The surface covered by this binder was a patch of helices and adjoining loops on a RidA family protein from Paracoccaceae, where charged side chains lay among aromatic and nonpolar ones. The binder was a nanobody (VHH) of 119 residues. All structures and binding outcomes here were computed, and none was measured.

Target sequence: MTKTMNPKIETYSSNRPWEVTHRHSRGVSYGGIFETCLTSPSNPDGTIIGKGDLYAQTVRCYEIILETMKTAGYTPEDLVRCDVWLLDTAQYEIAARAHRDMVPETIRPVLSFIGCANFWHPDILVEVSVRAFR

Starting nanobody: QVQLQESGGGLVQAGGSLRLSCAASGITSSVRKVAWYRQTPGKQRERIAIIYPGGYAEYVDSVKGRFTISRDDAKNTMYLQMNSLIPEDTAVYYCNLILTNSVSTDSFWGRGTQVTVSS

Numbering runs sequentially along each chain, not by an antibody scheme. At the start, the binder's CDR1 met target V59 and D101, CDR2 lay against target T75 to E77 and the stretch around P104, and CDR3 reached target Y55, R97 and D101. Framework R47 formed a salt bridge with target E105. Each trial mutated the best design so far, and only improvements were carried forward.

Trial 1 made V31Q in CDR1, where the valine rested against target V59. With glutamine introduced, the predicted verdict was impaired binding. The variant could not be placed reliably on the target. A longer, polar side chain probably suited this nonpolar contact poorly.

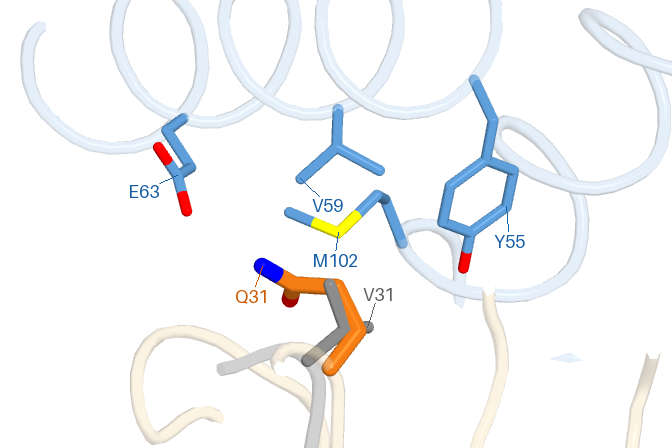
V31Q is shown with target Y55, V59, E63 and M102, with the old side chain gray, the new one orange and target residues blue. Only one of the repeated predictions is pictured each time, with dashes for its possible hydrogen bonds; the text counts only contacts that most of the models share.

Trial 2 made N101V in CDR3, where the asparagine only grazed target Y55 and R97. Upon this mutation, the complex was predicted to form far less readily. No dependable binding geometry emerged, and such light contacts did not explain so large a loss. The asparagine may have supported a loop shape that a branched valine could not.

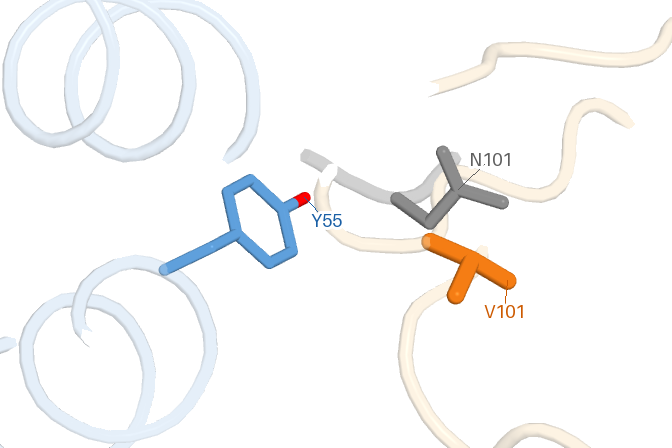
N101V is shown beside target Y55.

Trial 3 made G54V in CDR2, where the glycine had no consistent contact with the target. It yielded a binder expected to grip more firmly than the starting design, and G54V was kept. The valine packed against target E63, L66 and E67, and its backbone hydrogen-bonded to target K70, while binder E58 lost a hydrogen bond to target T106. The added carbons probably filled unused space along the helix, where even glutamates offer nonpolar stems to lean on.

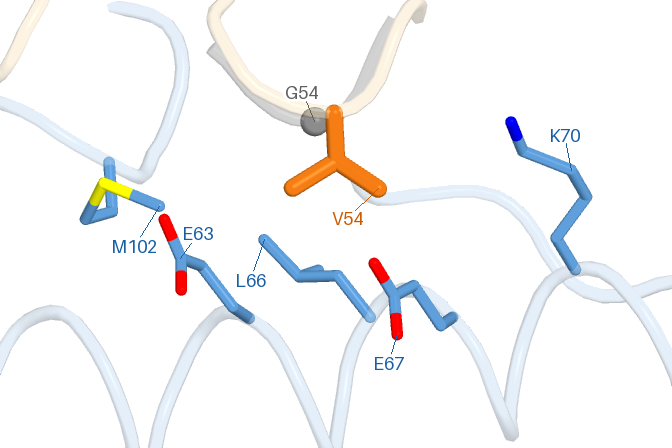
G54V is shown with target E63, L66, E67, K70 and M102.

Trial 4 made S102N in CDR3, where the serine lay against target Y55. Carrying it, the binder had a weaker computed interaction than the best design so far. The asparagine touched target D53 and Y55 and made hydrogen bonds with target Y55 and R97, but binder T105 lost its bond to R97. Accommodating the larger residue may have disturbed the loop by more than the new contacts repaid.

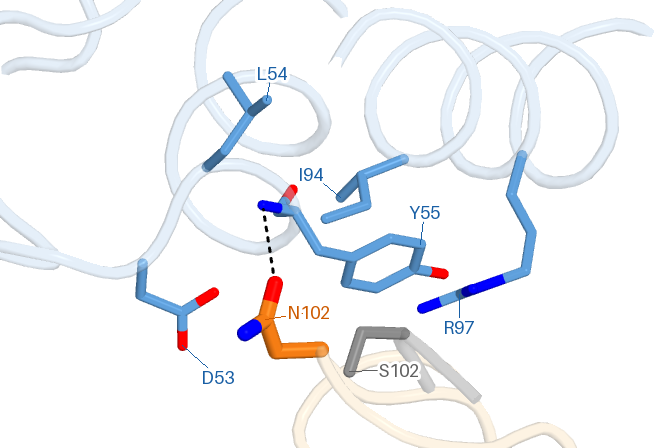
S102N is shown with target D53, Y55 and R97.

Trial 5 combined Y52R in CDR2 with S102T. The tyrosine had covered target P104 and hydrogen-bonded to target E105, and the serine had touched target Y55. Against the best design so far, the prediction was far worse. The model found no convincing placement. Losing the contact between aromatic ring and proline was a plausible cause, though the two mutations could not be separated.

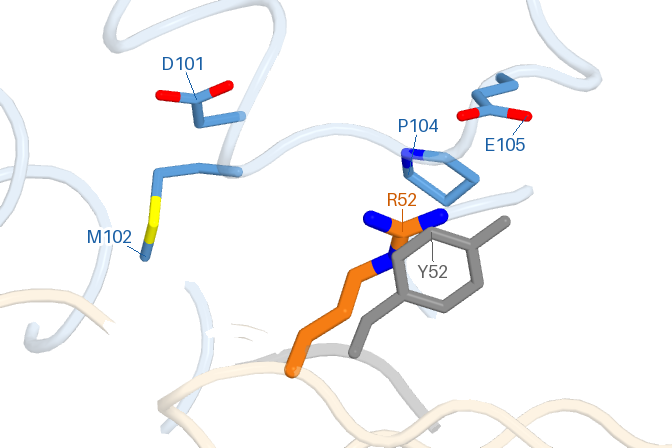
Y52R is shown with target D101, M102, P104 and E105.

Trial 6 made K33P in CDR1, where the lysine by then only brushed target D101. With proline in place, predicted binding was severely impaired. The arrangement of the complex was uncertain. Proline restricts the backbone and lacks an amide hydrogen, so it may have distorted the end of CDR1, besides removing a positive charge near an acidic residue.

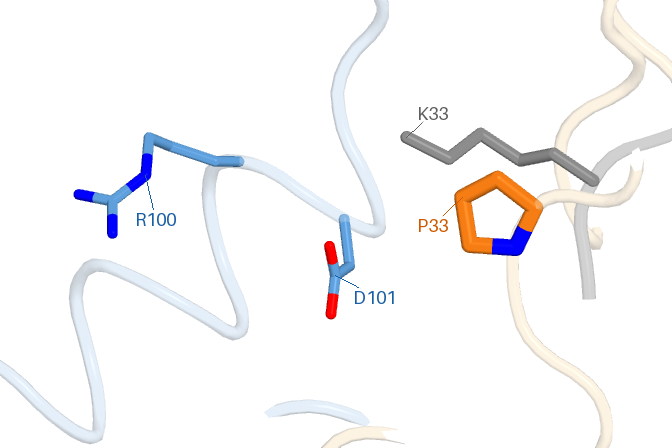
K33P is shown with target R100 and D101.

Trial 7 made T100G in CDR3, where the threonine hydrogen-bonded to target Y55 and D101 and pressed against the latter. Upon this change, the complex was predicted to form more readily, and T100G joined G54V. The glycine hardly met either residue, and binder S102 stopped packing against target Y55, but binder T105 gained a hydrogen bond and packing with target D101. The extra room or flexibility probably let CDR3 settle more favorably, with a neighbor taking over the aspartate.

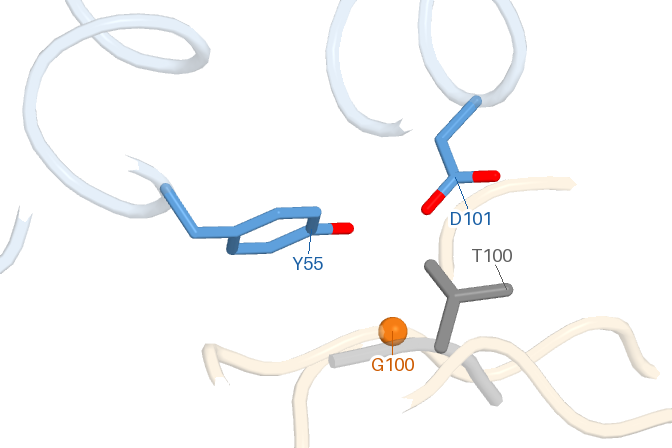
T100G is shown with target Y55 and D101.

Trial 8 combined Y56L in CDR2 with T105R in CDR3. The tyrosine had lain over target T75 and P76, while the threonine had packed against and hydrogen-bonded to target R97 and D101. The pair yielded a binder expected to hold far less firmly than the best design so far. No trustworthy complex was obtained. Two separate contact patches had changed at once, and either could have been responsible.

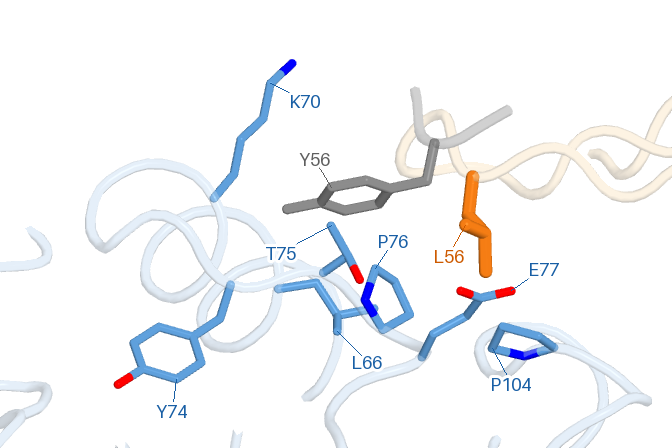
Y56L is shown with target T75, P76, E77 and P104.

Trial 9 combined E58T in CDR2 with T105R. The glutamate had sat near the like charge of target E77, and the threonine had engaged target R97 and D101. Carrying both, the binder had a weaker modelled interaction than the best design so far. The new T58 and R105 only skimmed target E77 and D101, respectively. Binder V31 and V54 gained packing, but the backbones of binder N101 and S104 lost their hydrogen bonds to target R97, which suggested a loosened CDR3.

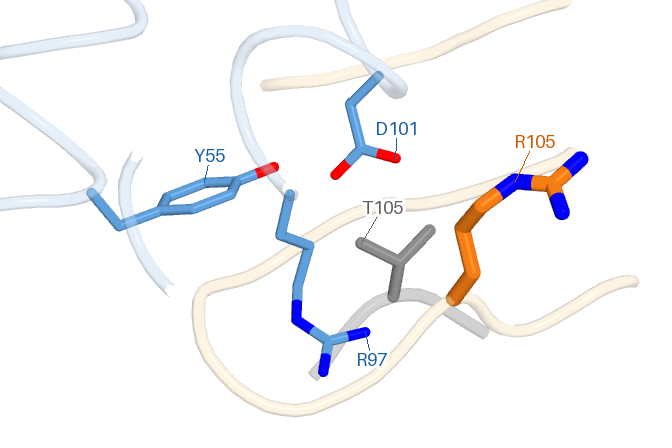
T105R is shown with target Y55, R97 and D101.

Trial 10 made S102G, at a serine whose backbone now hydrogen-bonded to target R97. Set against the best design so far, it was predicted to be worse. The glycine made only faint contact with target Y55 and R97, and binder N101 and S104 again lost their bonds to R97. Since asparagine had also fared worse, serine seemed to balance small size with enough restraint on the loop.

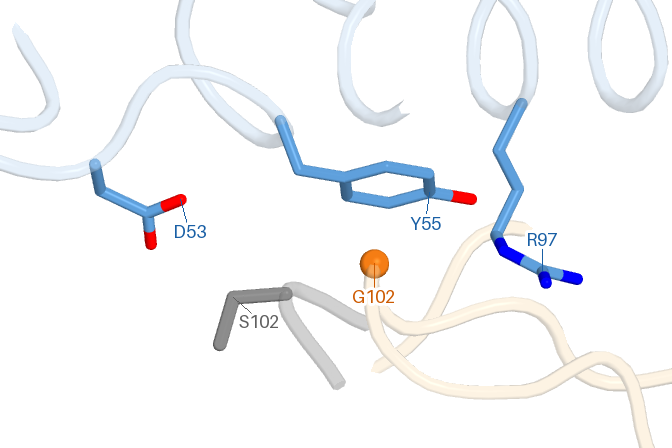
S102G is shown with target D53, Y55 and R97.

Trial 11 made T105R alone, replacing the threonine that held target R97 and D101. With arginine introduced, the computed verdict was a large impairment. It formed a salt bridge with target D101, but target R97 lost its bonds to binder positions 101, 104 and 105. A long, positive side chain probably crowded or repelled that target arginine. The milder loss in trial 9 implied that E58T had helped there, perhaps by relieving charge repulsion.

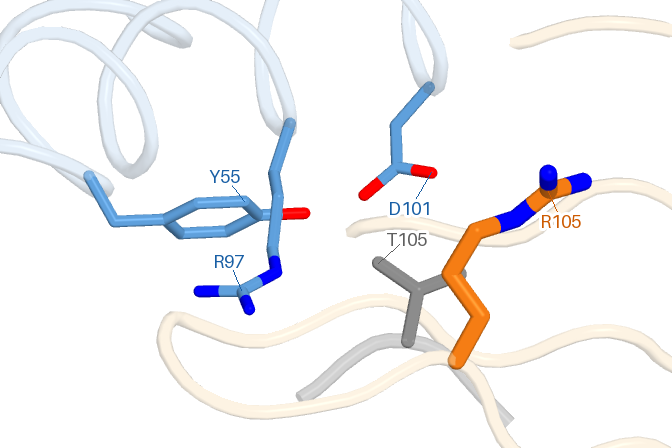
The single mutation T105R is shown with target Y55, R97 and D101.

Trial 12 made Y56V, where the ring rested on target T75 and P76. Upon this substitution, the modelled complex formed far less readily. The valine reached only P76, although binder S102 gained a hydrogen bond to target D53. Being nonpolar was apparently not enough here, since a short side chain could not span the patch as tyrosine had.

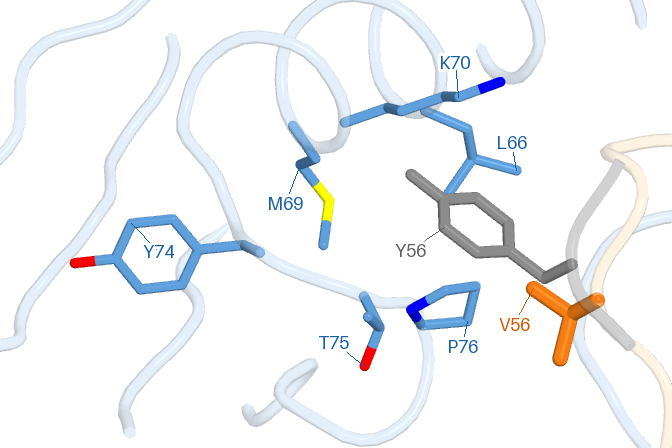
Y56V is shown with target L66, K70, T75 and P76.

Trial 13 made Y52F, where the tyrosine lay against target V103 and P104. This gave a binder predicted to grip less firmly than the best design so far. The phenylalanine kept only the P104 contact, and among other shifts binder V54 lost its backbone bond to target K70. The missing hydroxyl may have helped position the ring, given the tyrosine's hydrogen bond to target E105 in earlier models.

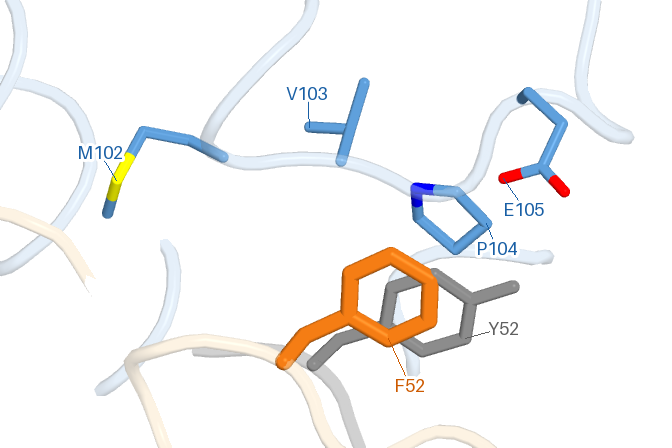
Y52F is shown with target M102, V103, P104 and E105.

Trial 14 combined G100F and S107E in CDR3. The glycine had lightly touched target Y55 and D101, and the serine had no regular partner. Carrying these, the binder had a far weaker predicted interaction than the best design so far. The phenylalanine packed against both target residues and the glutamate found no lasting contact, while binder S104 and T105 lost hydrogen bonds to target R97. Bulk at position 100 may have displaced the loop, consistent with trial 7, but S107E could also have contributed.

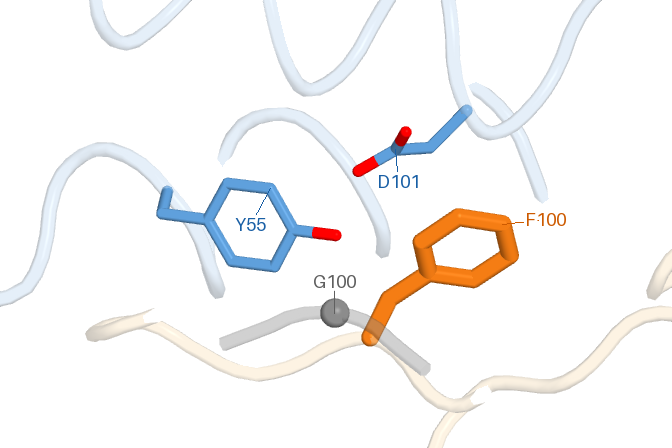
G100F is shown with target Y55 and D101.

Trial 15 combined P53I in CDR2 with T105I. The proline had sat against target M102, and the threonine had bonded to target R97 and D101. Compared with the best design so far, the computed result was far worse. The binder's position could not be established. Isoleucine offers neither proline's rigidity nor threonine's hydroxyl, and either loss might have mattered.

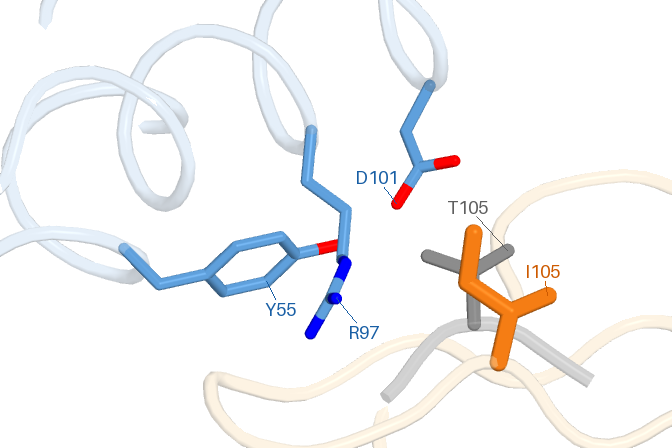
T105I is shown with target Y55, R97 and D101.

Trial 16 combined E58A in CDR2 with V103K in CDR3. The glutamate had been close to target E77, and the valine had just grazed target R97. With both introduced, the predicted verdict was improved binding, and both were kept. The alanine made no stable contact, and the lysine likewise only grazed R97. Binder S102 gained a hydrogen bond to target D53, while binder V54 lost its bond to target K70. Relief of repulsion between the glutamates would fit trials 9 and 11, but neither mutation was tested alone.

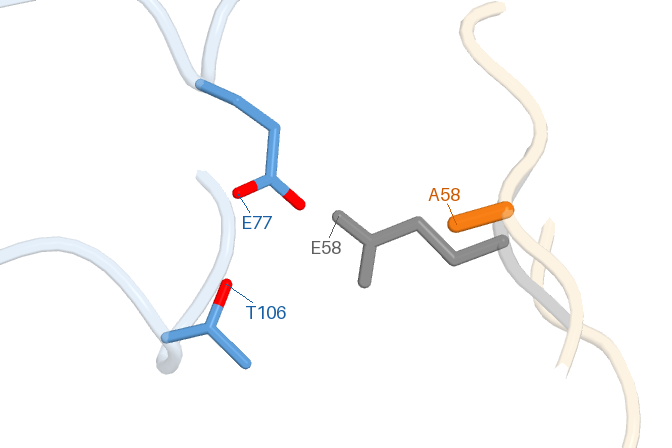
E58A is shown with target E77 and T106.

Trial 17 made Y52T, where the tyrosine covered target P104 and hydrogen-bonded to target E105. Upon this mutation, the complex was expected to form far less readily. No reliable bound structure resulted. Threonine was probably too short for either role, whereas phenylalanine had at least preserved the ring.

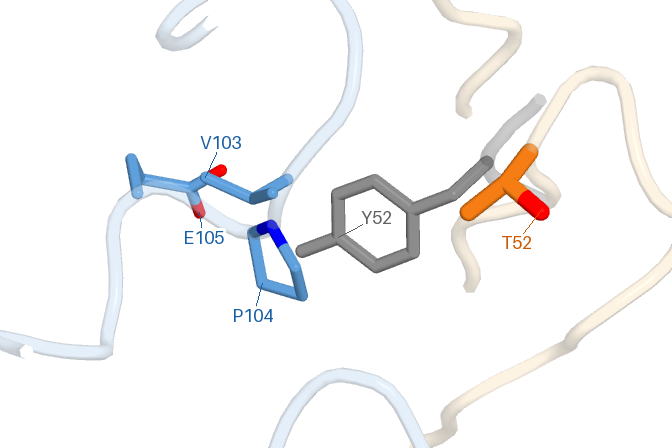
Y52T, laid onto the earlier design's pose, is shown with target V103, P104 and E105.

The best design overall came from trial 16 and carried G54V, E58A, T100G and V103K. It was predicted to bind far better than the starting nanobody, and its interface was modelled with confidence.

Final nanobody: QVQLQESGGGLVQAGGSLRLSCAASGITSSVRKVAWYRQTPGKQRERIAIIYPVGYAAYVDSVKGRFTISRDDAKNTMYLQMNSLIPEDTAVYYCNLILGNSKSTDSFWGRGTQVTVSS

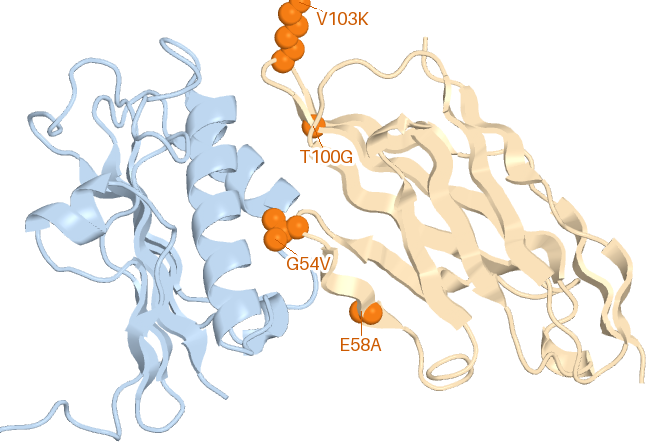
The whole final complex is shown with the target pale blue, the binder pale orange and the side chains that differ from the start as orange spheres.

Taken together, the predictions favored a CDR2 with broad packing: tyrosine at 52 for target P104 and E105, tyrosine at 56 across target T75 to E77, and a compact nonpolar valine at 54 against target E63, L66 and E67. They also preferred valine to glutamine at binder position 31, near target V59, and appeared to favor an uncharged residue at 58, near target E77. Binder P53 on target M102, K33 by target R100 and D101, and R47 paired with target E105 supported the interface, though their requirements were less well defined.

In CDR3, the predictions favored glycine at 100, asparagine at 101, serine at 102 and threonine at 105, a modest set of side chains that seemed to let the backbone hydrogen-bond to target R97 while the threonine held target D101. They argued against shrinking either tyrosine, placing proline at 33 or arginine at 105, and adding bulk that won a local contact at the cost of the hydrogen bonds around target R97.